Side-chain substitutions in a nanobody modelled against a DUF6922 protein

The target was a DUF6922 domain-containing protein from the Microgenomates group, or possibly one domain of it. Its site was a helical surface combining aromatic, aliphatic and polar side chains.

Target sequence: MIPKRLQGVLWSKRVSKLDKKRDAAYIVHQVLAHGGWQDLGWLIRTYGLGRIKRVFLDNPFRGYRPEKLNFAARILLGLKGFDEGKYGQTQLGRSR

Starting nanobody sequence: EVQLVESGGGLVQAGGSLRLSCVASGITLKDNLLAWYRQPPGNERDWVATIFGTRGEYADSVKGRFTVSRDNAKNTLYLQMNSLEPEDTATYYCWDITYDIWGQGTLVTVSS

Predicted starting complex, target first:
């Protein structure tokens, strides 16, 4: 069961209509990009870091601010090299 | 049985320092996402710091004053608190986010 409190993070569909298996790519990316620590804890317990990593890599998503992408990919998932251009938002003229 | 036990709290004057410890038993803290939270009197728990590996993230109110660290050999999470202010008065809790396990808390009182 996906917690109702995640509706603020999972804004594209009602939580009651989401499925943890079918909608894994959406859920993983939204929580990594926008969730707080409690939401991240739920994500890790629900999927495991291994599956989160596989979903992240297999399903590129252009919704990450640079600091969130750095934490999710490099710190949490331990990725050393990946195609960052497939994940970051386009933010021309910004220093970070 | 899995248990997190905080220690090191106490009464300290403003400007002082304390080091909190959180010792785990029944689980290994290595590779876990770990955090410190605090609960000021009459308020909800507030995030203080989170550590994964050797990388720490901090609430703005404690940046530059607090340092989170771990000693994997001792299975212990630490919080070094410097330049303490009365507003830091709270019960401090460690949380293993990976396993969703909380300690019982240790009280820190900062007097002016």
């Amino acid at each position: 069961m996906i917690p109702k409190r995640l509706q603020g993070v999972l804004w594209s569909k009602r939580v009651s209509k989401l499925d943890k298996k079918r909608d894994a790519a959406y859920i993983v990316h939204q929580v990594l990009a926008h969730g707080g620590w409690q939401d991240l804890g739920w994500l890790i317990r629900t999927y495991g870091l291994g599956r989160i990593k596989r979903v992240f890599l297999d399903n590129p998503f252009r919704g990450y601010r640079p600091e969130k992408l750095n934490f999710a990919a490099r710190i949490l998932l331990g990725l050393k090299g990946f195609d960052e251009g497939k994940y970051g938002q386009t933010q021309l003229g910004r220093s970070r | 049985e899995v248990q997190l036990v905080e220690s090191g709290g106490g009464l300290v004057q403003a400007g002082g320092s304390l080091r909190l410890s959180c010792v785990a038993s029944g689980i290994t803290l290595k590779d876990n996402l770990l955090a410190w939270y605090r609960q000021p009197p009459g308020n909800e728990r507030d995030w203080v710091a989170t550590i994964f590996g050797t990388r720490g993230e901090y609430a703005d109110s404690v940046k530059g004053r607090f340092t989170v660290s771990r000693d994997n050999a001792k299975n212990t999470l630490y919080l070094q608190m410097n330049s303490l202010e009365p507003e830091d008065t709270a019960t401090y809790y460690c949380w293993d986010i990976t396993y969703d396990i909380w300690g019982q808390g240790t009280l820190v009182t900062v007097s002016s």

Residues are numbered sequentially along each chain, not by an antibody scheme. Initially, the binder's Leu33 (CDR1), Trp47 (framework), Thr50 and Glu57 (both CDR2) gathered around target Trp37. Also in CDR2, Phe52 met target Ile75 and Leu76, and Arg55 met Ile75. In CDR3, Trp95 lay against target Gln38, while Asp100 contacted target Arg45 and Ile97 formed a backbone hydrogen bond with it. All structures and binding changes were computed, and none was confirmed by measurement.

The first step introduced E57F and D100N: a better binder, by prediction. In CDR2, Glu57 had touched only target Trp37, whereas Phe57 also reached Phe71 and Ile75. In CDR3, the neutral Asn100 only grazed target Arg45, against which the aspartate had rested. Wider hydrophobic coverage may have helped, but the two effects could not be separated. Both substitutions were kept.

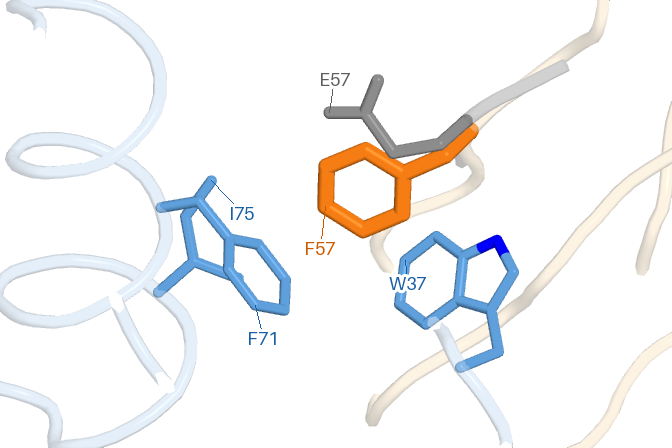
E57F beside target Trp37, Phe71 and Ile75, with the old side chain in gray, the new one in orange and target residues in blue. The close-ups each come from a single predicted structure, whose polar contacts are dashed; the discussion ignores those that don't recur across predictions.

Applied to this binder, F52Y was predicted to benefit binding. In the preceding model, this CDR2 phenylalanine lay against target Leu49 and Leu76. The tyrosine instead met Ile75 and Leu76, and binder Leu33 gained contact with target Leu40. Since the added hydroxyl showed no hydrogen bond to the target, the gain may have come from a better seating of the ring. Tyr52 was carried forward.

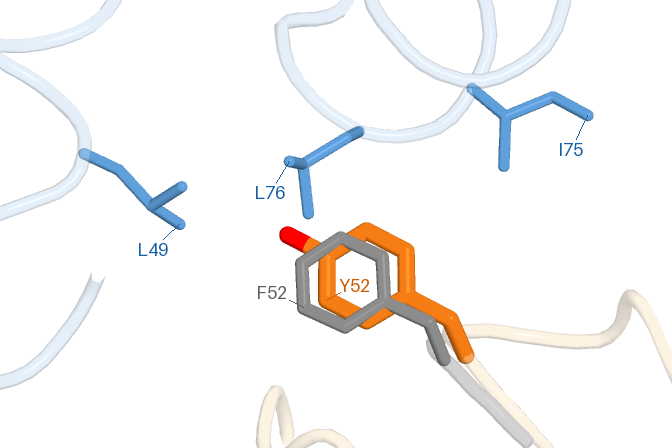
F52Y with target Leu49, Ile75 and Leu76.

For F57I with N100W, the computed binding outlook was strongly negative. Binder Phe57 had covered target Trp37, Phe71 and Ile75, and Asn100 had by then settled against Arg45, but the variant could not be placed reliably. A branched side chain in CDR2 or a bulky indole in CDR3 may have fitted poorly. Neither was kept.

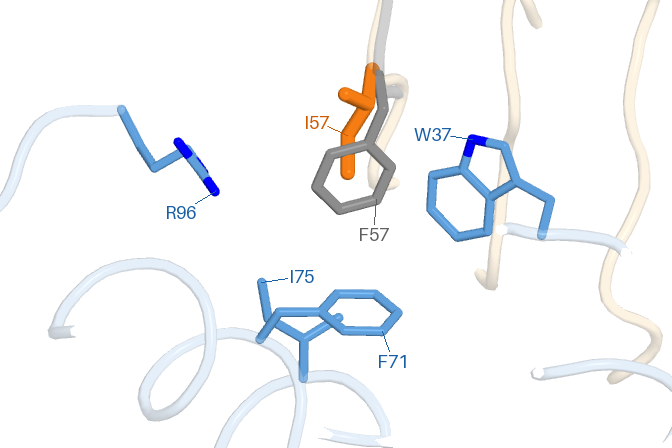
F57I laid onto the earlier design's pose, with target Trp37, Phe71, Ile75 and Arg96.

The next step paired R55Y with W95Y, and the prediction was, in a word, better. Tyr55 in CDR2 touched target Ile75, as the arginine had, and Tyr95 in CDR3 took over the tryptophan's contact with target Gln38. An uncharged ring plausibly suited the isoleucine better, although the unchanged partners did not explain the gain. Both tyrosines were retained.

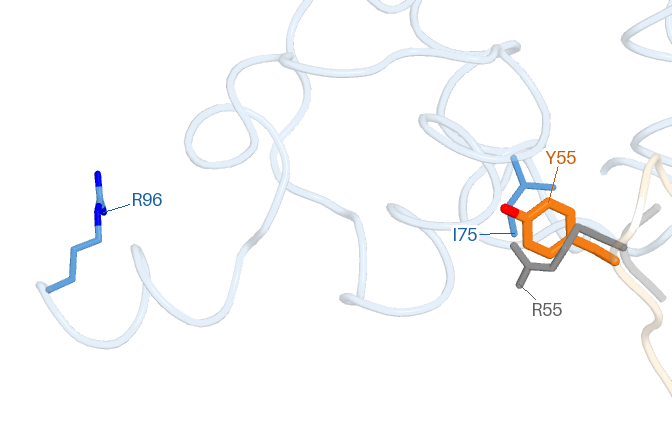
R55Y with target Ile75 and Arg96.

With G53R, F57E and Y99G in place, the target was predicted to be engaged better than by the best design so far. In CDR2, position 53 had no stable target contact before or after. The restored Glu57 gave up target Phe71 and Ile75 and only brushed Trp37, while binder Tyr55 gained Phe71. In CDR3, Gly99 skimmed target Arg45, as the tyrosine had. Tyr55 may have made the ring at 57 dispensable, but no single substitution could be credited. All three were carried forward.

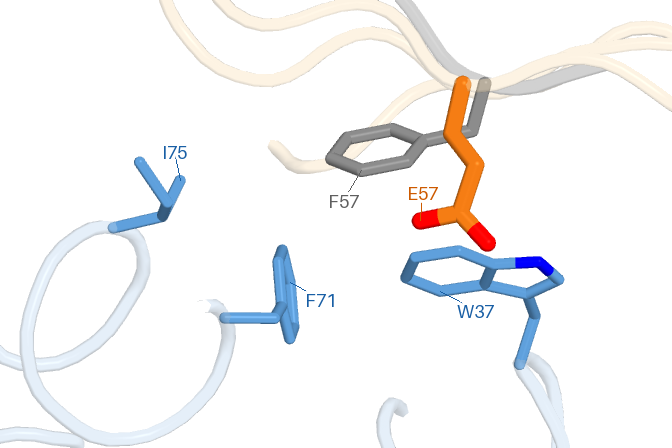
F57E with target Trp37, Phe71 and Ile75.

With T50N in place, predicted binding fell. Thr50 in CDR2 had both rested against target Trp37 and hydrogen-bonded to it, and asparagine kept the contact without the bond. Binder Trp47 also lost Trp37, and Asn100 lost target Arg45. New contacts from Leu33 to target Ile44, and from Tyr52 to target Trp37 and the Leu76 backbone, did not compensate. The placement of the threonine hydroxyl thus seemed to matter more than polarity alone, and Thr50 stayed.

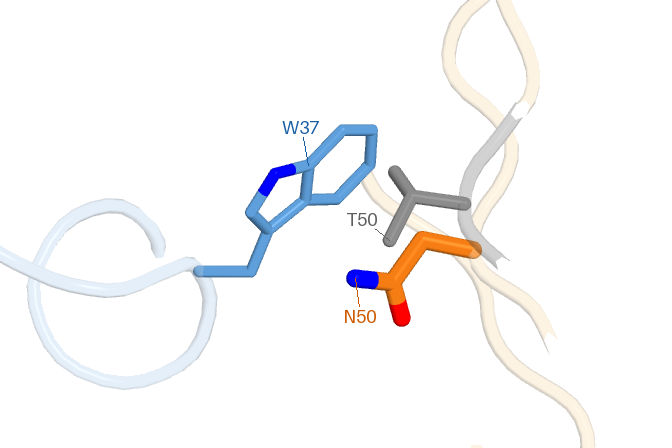
T50N with target Trp37.

Next came G99D and N100W, both in CDR3: a far worse binder, as modelled. Gly99 had been at the fringe of target Arg45 and Asn100 against it, but the variant gave no dependable complex. Aspartate might have complemented the arginine's charge, yet no benefit was apparent. Trp100 had now featured in two large losses, suggesting excess bulk, although it was never tested alone. The pair was discarded.

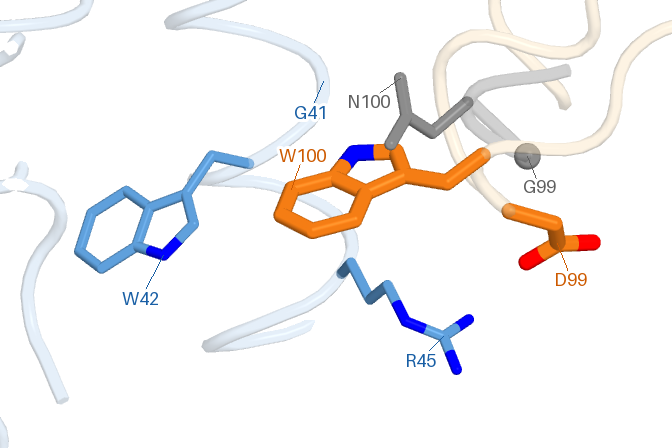
N100W and G99D with target Gly41, Trp42 and Arg45.

Applied together, T50L, E57H and I97S were predicted to be highly detrimental to binding. All three original residues had bordered target Trp37, Glu57 only marginally. Leucine could not supply the side-chain hydrogen bond of Thr50, and serine offered far less nonpolar surface than Ile97. Without a credible bound arrangement, these explanations remained inferences. None was retained.

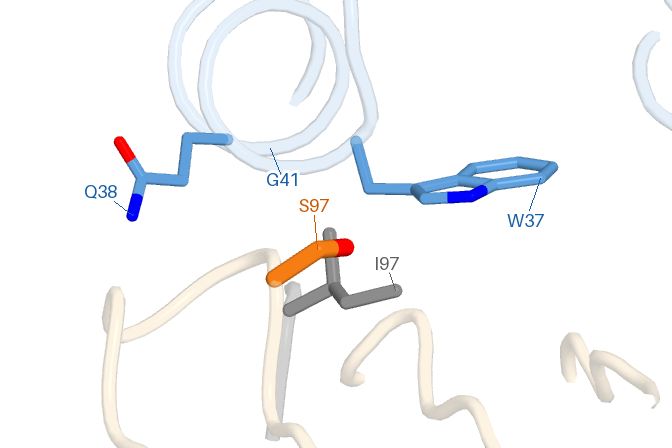
I97S with target Trp37, Gln38 and Gly41.

For L33V alone, the predicted binding outlook was sharply negative. Leu33 in CDR1 had reached target Leu40, whereas the shorter valine met Trp37. Binder Thr50 lost its hydrogen bond to Trp37, and Tyr95 left target Gln38. Tyr55 and Glu57 gained interactions with Trp37, and Tyr52 bonded to the target's Leu76 backbone, without making up the loss. Leucine's reach apparently helped seat the surrounding interface, and it was kept.

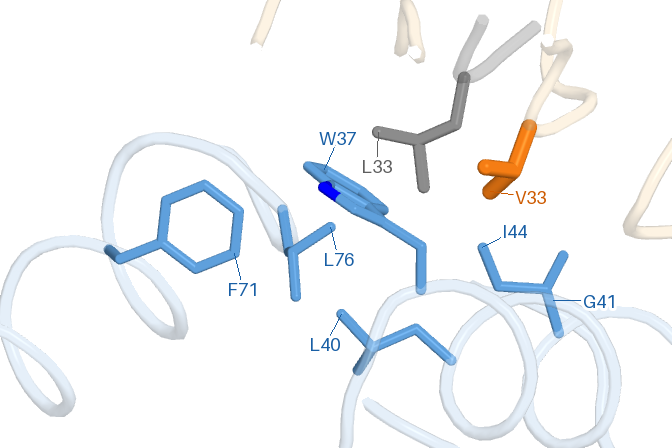
L33V with target Trp37, Leu40, Gly41, Ile44, Phe71 and Leu76.

Put briefly, the prediction for L33W, E57D and G99S together was far worse. No trustworthy placement emerged. Binder Glu57 and Gly99 had made only glancing contacts with target Trp37 and Arg45, respectively, so crowding by an indole where Leu33 had met target Leu40 was a plausible but unproven cause. The set was dropped.

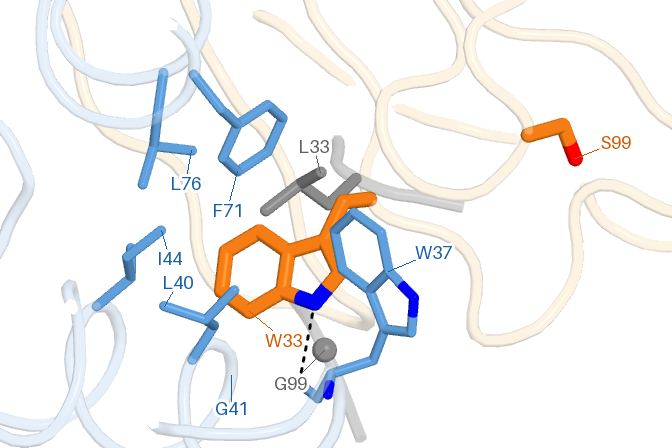
L33W and G99S with target residues including Trp37, Leu40 and Ile44.

With Y55R in place, the modelled target was engaged far less well than by the best design so far. Tyr55 had spanned target Phe71 and Ile75, whereas arginine kept only Ile75, and the binder shifted on the target. This reversion isolated one of the earlier paired substitutions and suggested that, with Phe57 gone, this hydrophobic patch depended on the ring at 55. Tyr55 remained.

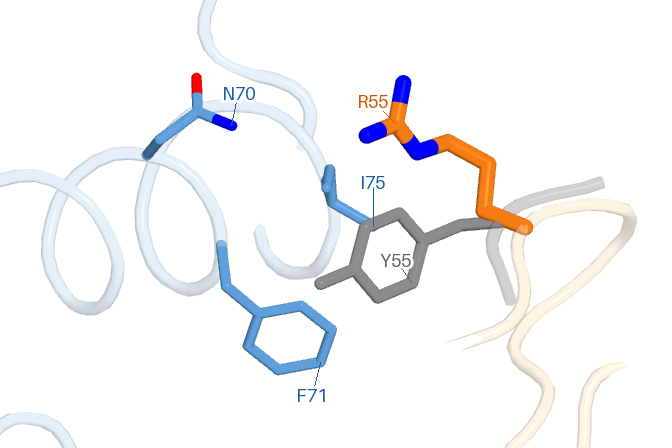
Y55R with target Asn70, Phe71 and Ile75.

With T50W and E57F in CDR2, expected binding fell steeply. Thr50 had hydrogen-bonded to target Trp37 and Glu57 had brushed it, but the new contacts could not be assigned with confidence. Because Phe57 had been accommodated earlier, suspicion fell more on Trp50, which replaced a small hydroxyl-bearing side chain with a large ring, although Phe57 might also have suited this background poorly. Neither was adopted.

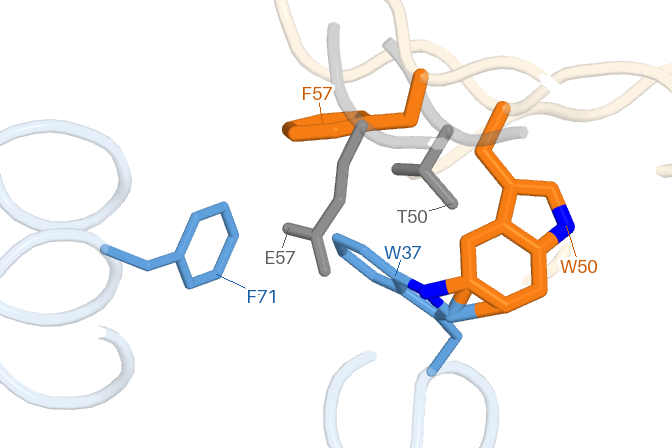
T50W and E57F with target Trp37 and Phe71.

Another step combined L33F, I97W and T98D: a much poorer binder, by computation. Binder Leu33 had contacted target Leu40, Ile97 had engaged Trp37 and Arg45, and Thr98 in CDR3 had lightly touched Gly41, Ile44 and Arg45. The variant had no well-defined position on the target. Two larger rings, or a new charge beside the helix, may have prevented close approach. All three were set aside.

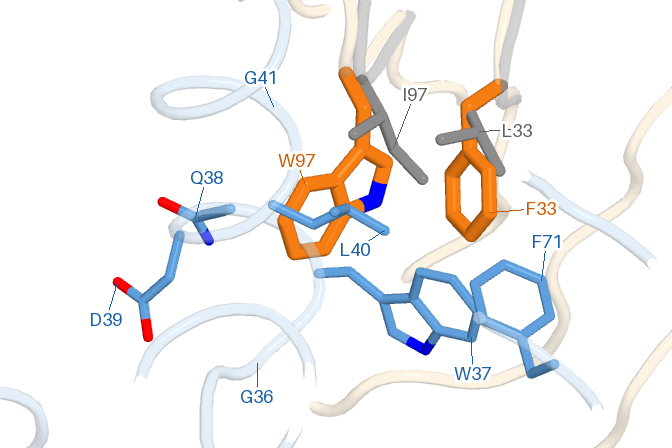
L33F and I97W laid onto the earlier design's pose, with target residues including Trp37, Gln38, Leu40 and Gly41.

Applied alone, Y52A was predicted to be very damaging to binding. The CDR2 tyrosine had covered target Ile75 and Leu76, whereas alanine touched only Phe71. Binder Leu33 gained target Ile44, and Arg53 hydrogen-bonded to the Ile75 backbone, but these apparently could not replace the broad nonpolar face of the ring. Tyr52 was kept.

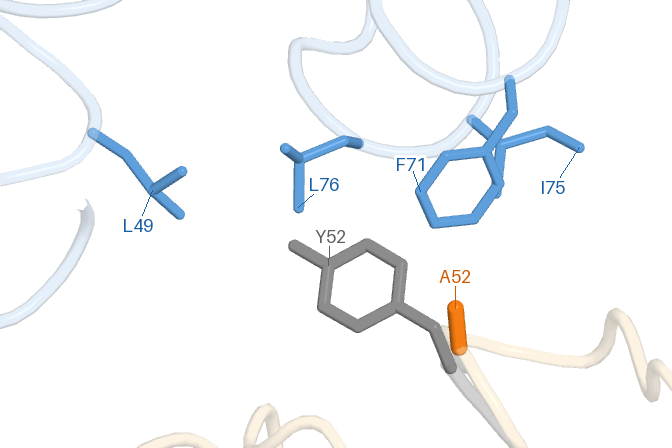
Y52A with target Leu49, Phe71, Ile75 and Leu76.

For Y52L with I97H, the modelled binding outlook was markedly negative. Leu52 preserved the contacts with target Ile75 and Leu76. His97 kept target Trp37 and the backbone bond with Arg45 while adding Gln38 and Gly41, and binder Arg53 bonded to the Ile75 and Leu76 backbones. However, Thr50 lost its hydrogen bond to Trp37 and Tyr95 lost Gln38, just as with L33V. The added contacts may therefore have displaced more valuable ones. Neither substitution was retained.

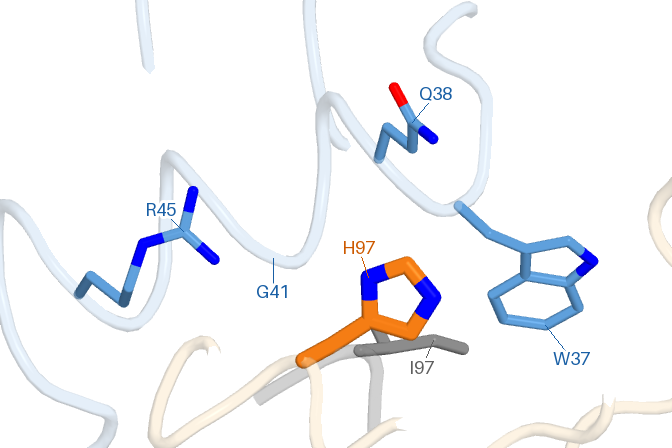
I97H with target Trp37, Gln38, Gly41 and Arg45.

When L33V, Y95F and T98D were combined, the prediction was, in a word, worse, and by a wide margin. Binder Leu33 had reached target Leu40, Tyr95 had rested on target Gln38, and Thr98 had skirted target Gly41, Ile44 and Arg45. The variant's placement was too uncertain to show what became of these contacts. The shorter Val33 was a likely contributor, having caused a large predicted loss on its own, but the effects of removing the hydroxyl at 95 and adding a charge at 98 could not be separated. None of the three was carried forward.

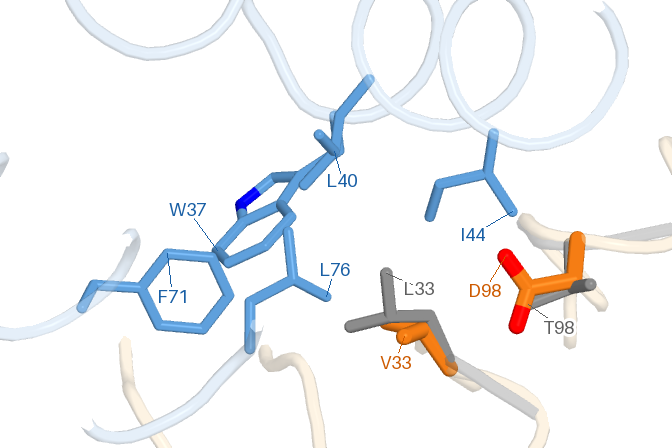
L33V and T98D laid onto the earlier design's pose, with target Trp37, Leu40, Ile44, Phe71 and Leu76.

The best design overall came from the fifth step and was predicted to bind far better than the starting nanobody, with a confidently modelled interface. It carried F52Y, G53R, R55Y, W95Y, Y99G and D100N, with position 57 returned to glutamate.

Final nanobody sequence: EVQLVESGGGLVQAGGSLRLSCVASGITLKDNLLAWYRQPPGNERDWVATIYRTYGEYADSVKGRFTVSRDNAKNTLYLQMNSLEPEDTATYYCYDITGNIWGQGTLVTVSS

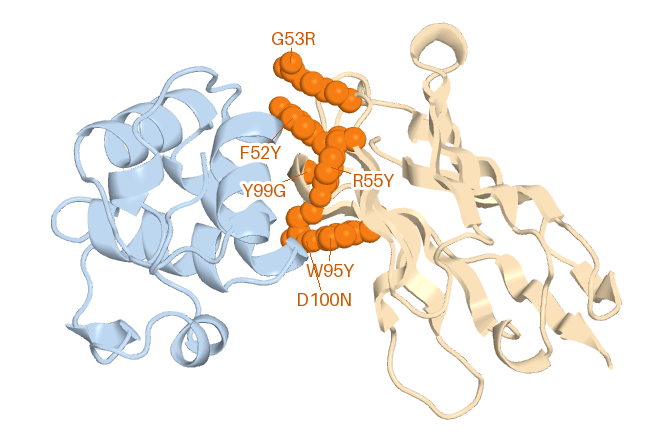
The final complex, with the target in pale blue, the binder in pale orange and side chains that differ from the start as orange spheres.

Taken together, the predictions favored aromatic coverage of the target's Phe71, Ile75 and Leu76, supplied by tyrosines at binder positions 52 and 55. Around target Trp37 and Leu40 they favored a close fit: leucine at 33 to reach Leu40, and threonine at 50 to hydrogen-bond to Trp37, supported by the nonpolar Trp47 and Ile97. Binder Tyr95 on target Gln38, with Asn100 and the Ile97 backbone bond at target Arg45, completed the interface, although these CDR3 positions were never varied singly. Position 57 did not need a ring in the final design.

The predictions argued most directly against shortening Leu33, exchanging Thr50 for asparagine, truncating Tyr52 or returning arginine to 55. Large rings at 33, 50, 97 and 100 were also disfavored, though only tested in combination. New contacts were no sign of better predicted binding when they came at the cost of the hydrogen bond to target Trp37 or the aromatic cover over the hydrophobic patch.